Engineer: The site on this bacterial baseplate protein features a loop phenylalanine, with helices and a strand near the chain's end making up much of the rest. The binder is a nanobody, and both chains are numbered sequentially, without antibody numbering.

Target: MPEDEKPPVDEEPPEQLEDEQSEDEEPPENKEIATAVGEQSVKESILIILGTAKGERVMRPNFGCGLNELVFAPNDTTTAAMATEYVTTALQTWEPRIKLEEVNANPDSRESNLLNIDINYSIIATNTKRNLVYPFYLV

Starting nanobody: QVQLVESGGGLVQAGGSLRLSCAASGSDYVFLLMGWYRQAPGKQRELVAAITNGGRTKYADSVKGRFTLSRDNAKNTVYLQMNSLKPEDTAVYYCNVYDYRQYWGQGTQVTVSS

Backbone model:
Amino acid sequence: MPEDEKPPVDEEPPEQLEDEQSEDEEPPENKEIATAVGEQSVKESILIILGTAKGERVMRPNFGCGLNELVFAPNDTTTAAMATEYVTTALQTWEPRIKLEEVNANPDSRESNLLNIDINYSIIATNTKRNLVYPFYLV
Amino acid sequence: QVQLVESGGGLVQAGGSLRLSCAASGSDYVFLLMGWYRQAPGKQRELVAAITNGGRTKYADSVKGRFTLSRDNAKNTVYLQMNSLKPEDTAVYYCNVYDYRQYWGQGTQVTVSS
Repeated sequence: MPEDEKPPVDEEPPEQLEDEQSEDEEPPENKEIATAVGEQSVKESILIILGTAKGERVMRPNFGCGLNELVFAPNDTTTAAMATEYVTTALQTWEPRIKLEEVNANPDSRESNLLNIDINYSIIATNTKRNLVYPFYLV
Repeated sequence: QVQLVESGGGLVQAGGSLRLSCAASGSDYVFLLMGWYRQAPGKQRELVAAITNGGRTKYADSVKGRFTLSRDNAKNTVYLQMNSLKPEDTAVYYCNVYDYRQYWGQGTQVTVSS
């Protein structure tokens, strides 16, 4: 997929585009640029999925994540476990370009209302490992 | 870049009403949480009310039954209807919106005279 040249620009601004191989299989510089755009596209999709409440999109009512159900919960180990499950479920369902390696949610040691969700994933097409920390603020 | 435009503050007599508005621009997505905090001189900032993108609300105990929070997701705007205002409601009210980053308004003064 990533080897052939870019198709028209996606509606997601920095996304798509992606990744790598023979070509015209791209000169190495073009391949690296395409890989970087595709990885950014995956990161942005993750942020959209986690920030979207289920039912928010009329045409895809199951799309999104259950994290919004926790926004008024106390910042404790039960909430962290629920956040881990909601994130895992959402990304396994809605982001097929990754293999989800690990999700850990931990209350921040300094900000009492911050739950840090550490997401480790691999991009399947390139077998590239990535990490994203999603700051989830409780009210 | 997200910008917040607050309106509706001012001076009102005890028992009166005000309606605060905060419109968020510069975002293509509905915010997870929108709401209001307030800070009186010499006091810590406190939550007044918050509403999720699904419509669930939380109110400070001191305003329950008097204040009503609502949001219009199509306009990315949150509204605080403040009824039966008391002098102790006097404060600067700050709009707050959140997805994975927090954004704060500049604050609007509400003064309730006795």

How do they meet?

Analyst: All structures and outcomes here are computed, and none is measured. That phenylalanine, target F72, lies against the binder's CDR2 and L33 of CDR1. CDR1 also reaches the helical residues I48, N68 and V71, while CDR3 meets target L47 and the strand from Y134 to Y137.

Engineer: What happens with N53V and T57I together, in CDR2?

Analyst: Binder N53 hydrogen-bonds to target E56, and T57 only grazes F72. This variant is less likely to bind, by the model, and has no reliable pose. Valine's side chain cannot donate a hydrogen bond, which may matter, but either substitution could be responsible.

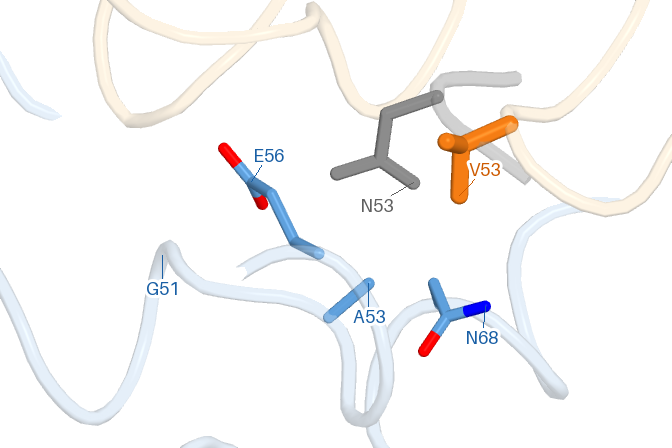
N53V near target G51, A53, E56 and N68, with the old side chain gray, the new one orange and the target's residues blue. Only one of the repeated predictions is pictured each time, with dashes for its possible hydrogen bonds; some don't hold up in repeat predictions, and the text doesn't count them.

Engineer: And L33D with K58L?

Analyst: Binder L33 rests against target V71, F72 and V139. K58, in CDR2, touches the latter two and hydrogen-bonds to the V139 backbone. The model rates the pair less likely to bind and cannot place the binder with confidence. A carboxylate among hydrophobic groups and the loss of lysine's hydrogen bond are both plausible costs.

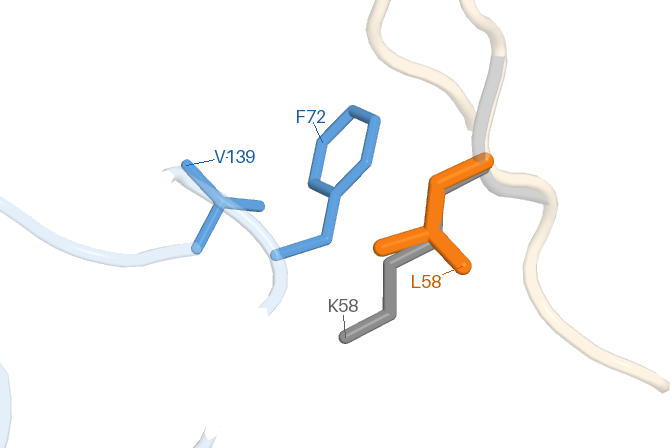
K58L beside target F72 and V139, with the variant laid onto the earlier design's pose.

Engineer: What about Y100P, in CDR3?

Analyst: The binder's tyrosine lies against target L47 and Y134. With proline, binding is predicted to be less likely, and no dependable pose emerges. Proline removes the broad aromatic surface and constrains the backbone, and either could disturb this contact.

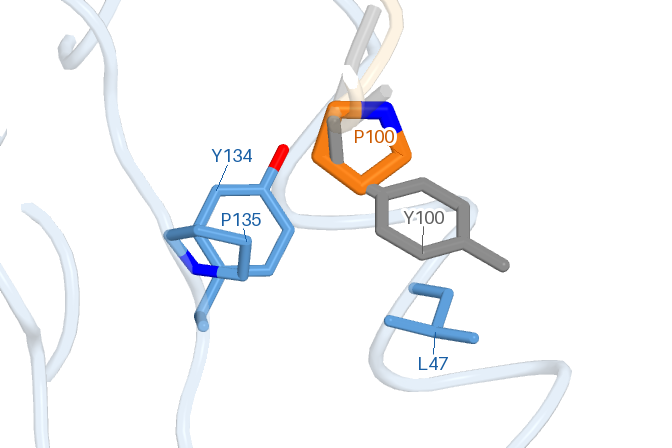
Y100P with target L47, Y134 and P135.

Engineer: How does Y98Q fare in the same loop?

Analyst: Binder Y98 contacts target F136 and Y137 and hydrogen-bonds to the backbones of P135 and Y137. The variant is far more likely to bind, by the model, and becomes the working design. Glutamine keeps only the Y137 backbone bond, but the pose shifts: binder L32 reaches target V71, and N53 gains a hydrogen bond to target N68. A slimmer polar side chain may let the other loops settle better.

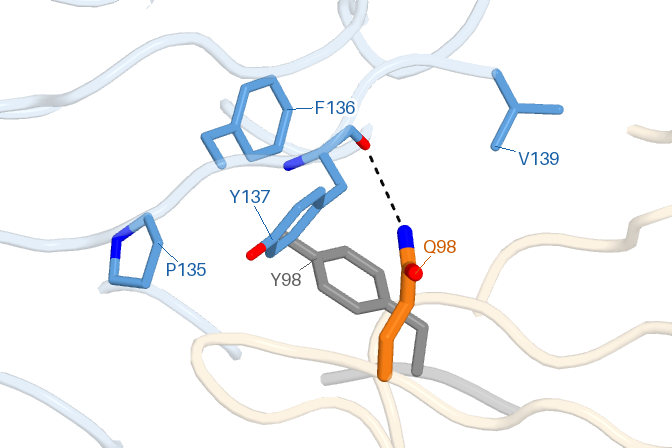
Y98Q with target P135, F136, Y137 and V139.

Engineer: What does Y29P do in CDR1?

Analyst: In the working design, binder Y29 just brushes target I48. The variant comes out about as likely to bind in the model, so tyrosine stays. Proline makes no lasting contact, and there was probably little to lose.

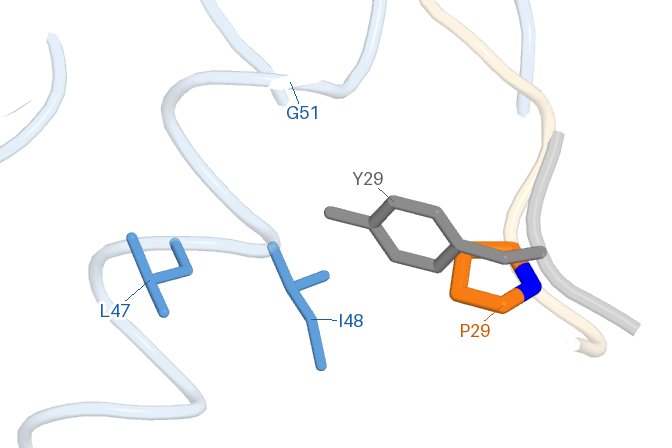
Y29P near target L47, I48 and G51.

Engineer: Suppose K58N is combined with D99E.

Analyst: Binder K58 still touches target F72 and V139 and bonds to the latter's backbone, while D99, in CDR3, skims Y134 and P135. Predicted binding becomes far less likely, with no trustworthy pose. Asparagine may be too short to reach as lysine does. That would fit the K58L variant, although both carry another substitution.

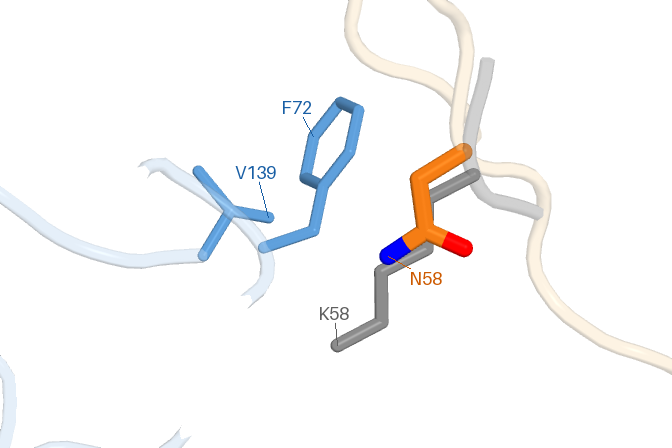
K58N beside target F72 and V139.

Engineer: What about A50L, in CDR2?

Analyst: The methyl group of binder A50 sits against target F72. Leucine makes the design far less likely to bind, by the model, which finds no convincing placement. The likely explanation is crowding: the phenylalanine ring already fills the space that a larger side chain would need.

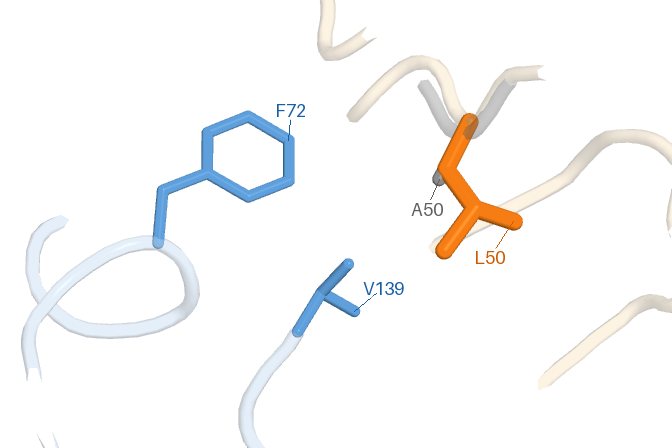
A50L with target F72 and V139.

Engineer: And Q98L?

Analyst: Binder Q98 hydrogen-bonds to the backbone of target Y137. The model finds this variant far less likely to bind. Leucine touches Y137 without that bond. Binder L32 loses target V71 and Q102 loses Y137, though N53 adds contact with target E56. Taken with the original tyrosine, this suggests that the position needs both hydrogen bonding and modest bulk.

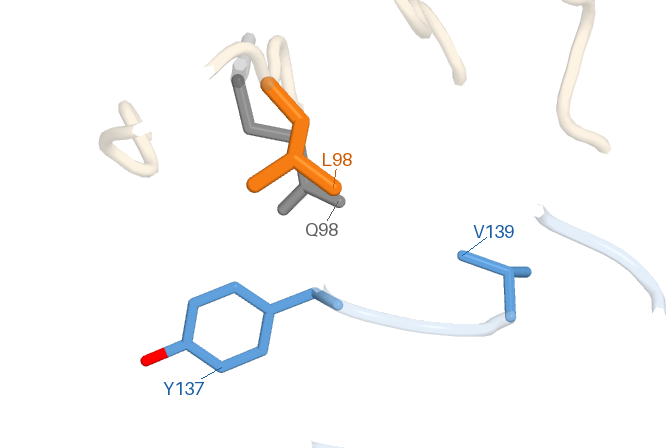
Q98L with target Y137 and V139.

Engineer: How do L32K and Y100S behave together?

Analyst: Binder L32, in CDR1, nestles against target N68, V71 and F136, and Y100 covers target L47, Y134 and P135. Together the substitutions leave binding far less likely in the prediction. The pose moves, with lysine touching target G51 and bonding to its backbone, while serine holds no steady contact. Binder V30 loses target E56, and N53 loses its bonds to G51 and N68. Giving up hydrophobic contact probably hurts, but the share of each position is unknown.

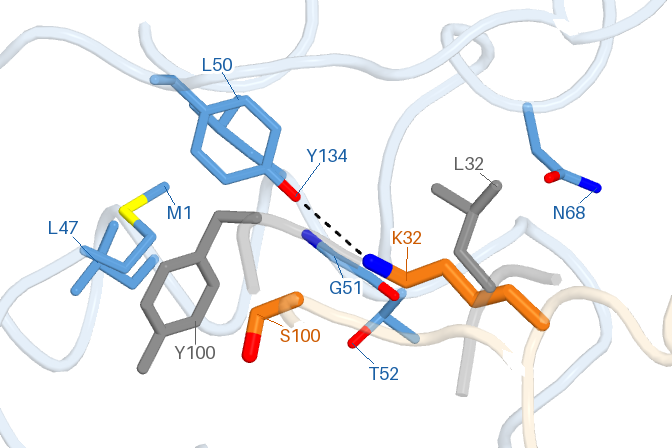
L32K and Y100S with target M1, L47, L50, G51, T52, N68 and Y134.

Engineer: What comes of N53Y alone?

Analyst: Binder N53 hydrogen-bonds to target E56, N68 and the G51 backbone. By the model, tyrosine is far less likely to give binding. It leans on E56 and makes none of those bonds. Binder L32 also loses target V71, Y100 loses P135, and R56 loses its bond to the E69 backbone. A compact amide seems to suit this polar spot, consistent with the N53V variant.

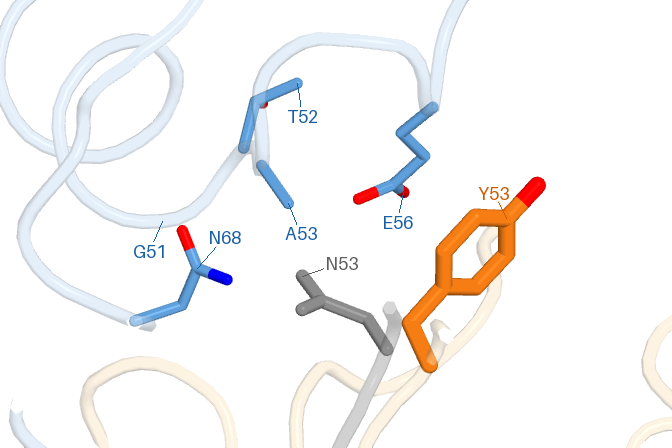
N53Y with target G51, T52, A53, E56 and N68.

Engineer: What about L33M?

Analyst: Binder L33 touches target V71, F72 and V139. This variant is more likely to bind, by the model, and takes over as the working design. Methionine keeps both valines and lets go of F72. Binder L32 trades target V71 for G51, binder T52 gains V71, and Q98 adds contact with Y137, while Y100 loses P135. A flexible, unbranched side chain may ease the fit while staying hydrophobic, as aspartate does not.

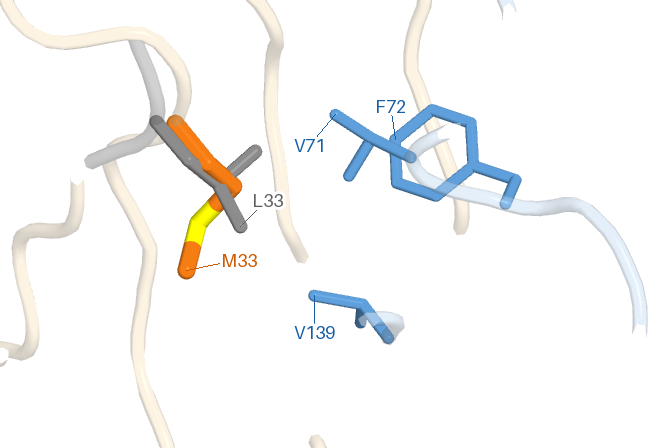
L33M with target V71, F72 and V139.

Engineer: And V30P with R56S?

Analyst: Binder V30, in CDR1, contacts target E56. Binder R56, in CDR2, lies along F72 and bonds to the target's E69 backbone. The prediction is that the pair is more likely to bind, so both enter the working design. Proline settles against target I48, G51 and T52, and serine keeps F72 without the backbone bond. Binder Y29 gains target E44 and L47, and L32 regains V71, though N53 loses its N68 bond. CDR1 may sit better along the helix, but neither substitution can be credited alone.

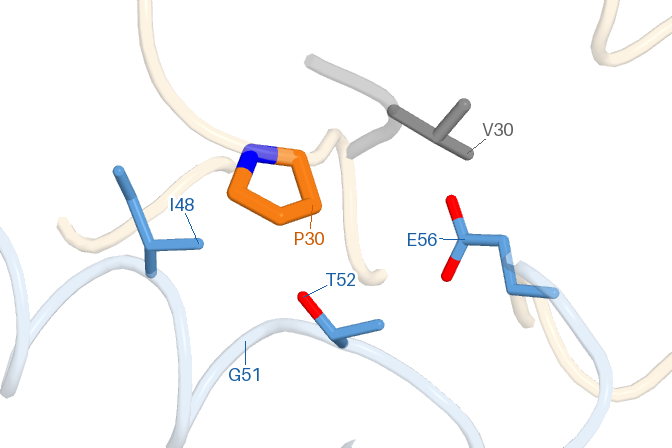
V30P with target I48, G51, T52 and E56.

Engineer: What do D28G and Y29I do in CDR1?

Analyst: Binder D28 hardly reaches target I48, while Y29 now spans target E44, L47 and I48. The modelled likelihood of binding is about the same, and the working design stands. Glycine remains marginal, and isoleucine keeps L47 and I48. Binder Y100 gains target P135 as L32 loses V71. The aromatic ring and its E44 contact appear dispensable.

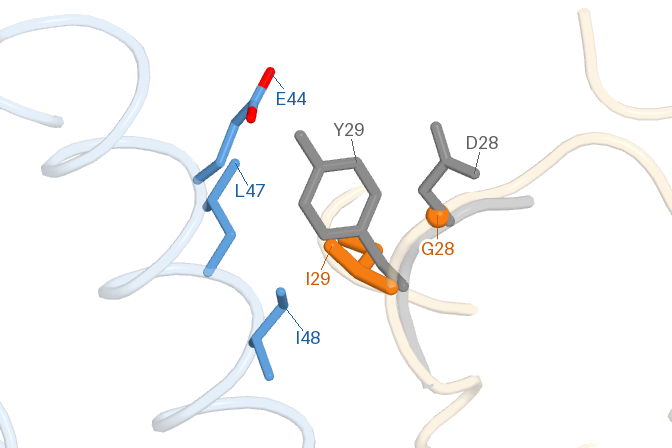
Y29I and D28G with target E44, L47 and I48.

Engineer: How about S56A?

Analyst: Binder S56 touches target F72. Alanine is about equally likely to bind, by the model, so serine is kept. The F72 contact persists, although binder P30 loses target I48. Serine's hydroxyl seems to contribute little.

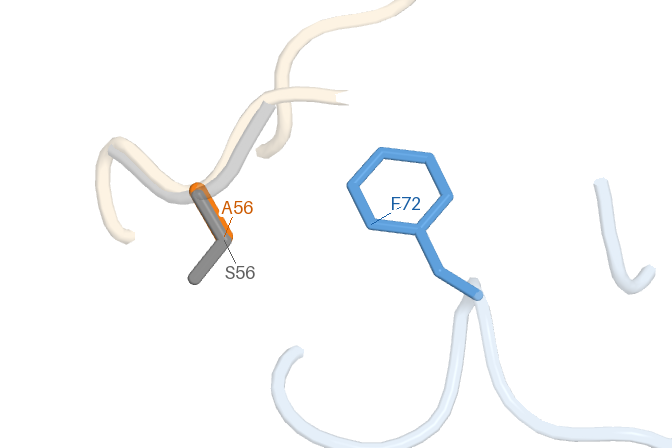
S56A beside target F72.

Engineer: And Y103R, in CDR3?

Analyst: Binder Y103 has no regular contact with the target. The predicted chance of binding hardly changes, and the substitution is not carried forward. Arginine finds no steady partner either, though Y100 picks up target P135. The position probably lies outside the useful interface.

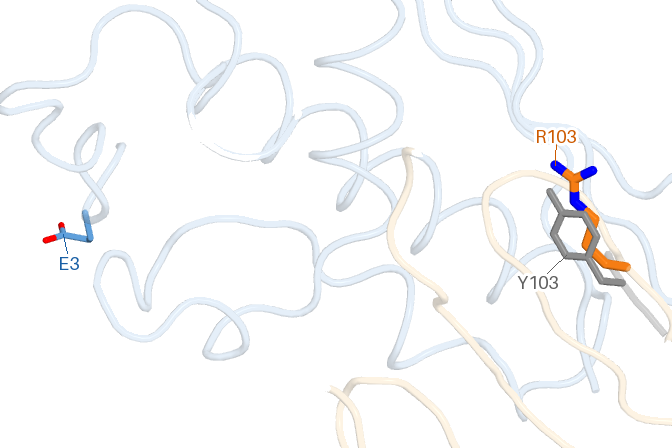
Y103R with target E3.

Engineer: What about Y29P with P30S?

Analyst: Binder Y29 lies against target E44, L47 and I48, and P30 against I48, G51 and T52. The model judges this variant about as likely to bind, leaving the working design unchanged. Proline at 29 has no stable contact and binder L32 loses target V71, but serine hydrogen-bonds to target E56 and the G51 backbone. Those bonds may offset the lost packing.

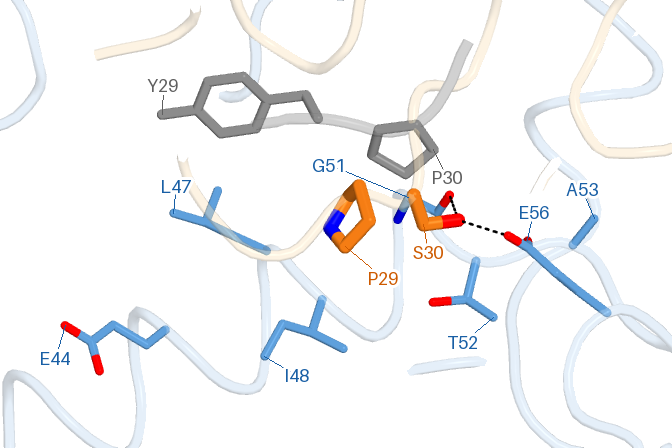
P30S and Y29P with target E44, L47, I48, G51, T52, A53 and E56.

Engineer: Which design comes out best overall?

Analyst: The one carrying V30P, L33M, R56S and Y98Q. By the model, it is far more likely to bind than the start, and its interface is predicted with confidence.

Final nanobody: QVQLVESGGGLVQAGGSLRLSCAASGSDYPFLMMGWYRQAPGKQRELVAAITNGGSTKYADSVKGRFTLSRDNAKNTVYLQMNSLKPEDTAVYYCNVQDYRQYWGQGTQVTVSS

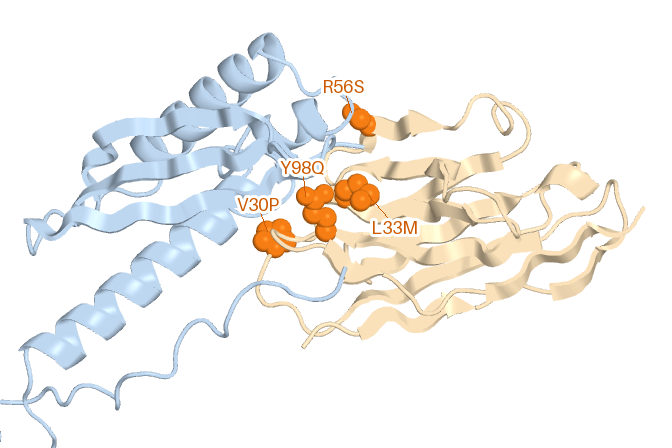
The whole final complex, with the target pale blue, the binder pale orange and the side chains that differ from the start as orange spheres.

Engineer: So what does this target want from a binder?

Analyst: The predictions favor a slim hydrogen-bonding side chain at binder 98, glutamine against the target's Y137 backbone, and a compact amide at 53 for target E56 and the G51 backbone. They favor alanine at 50, leaving room for target F72, and flexible, hydrophobic methionine at 33 against V71 and V139.

With less certainty, they support keeping binder L32 against target V71 and F136, Y100 against target L47 and Y134, and K58 reaching F72 and the V139 backbone. Proline at 30 and serine at 56 are favored as a pair, though alanine serves as well at 56. Binder positions 28, 29 and 103 look tolerant.

The predictions argue against extra bulk at 50 or 53, leucine or tyrosine at 98, and proline at 100. Charges at 32 and 33 also look risky, although they appear only alongside other substitutions.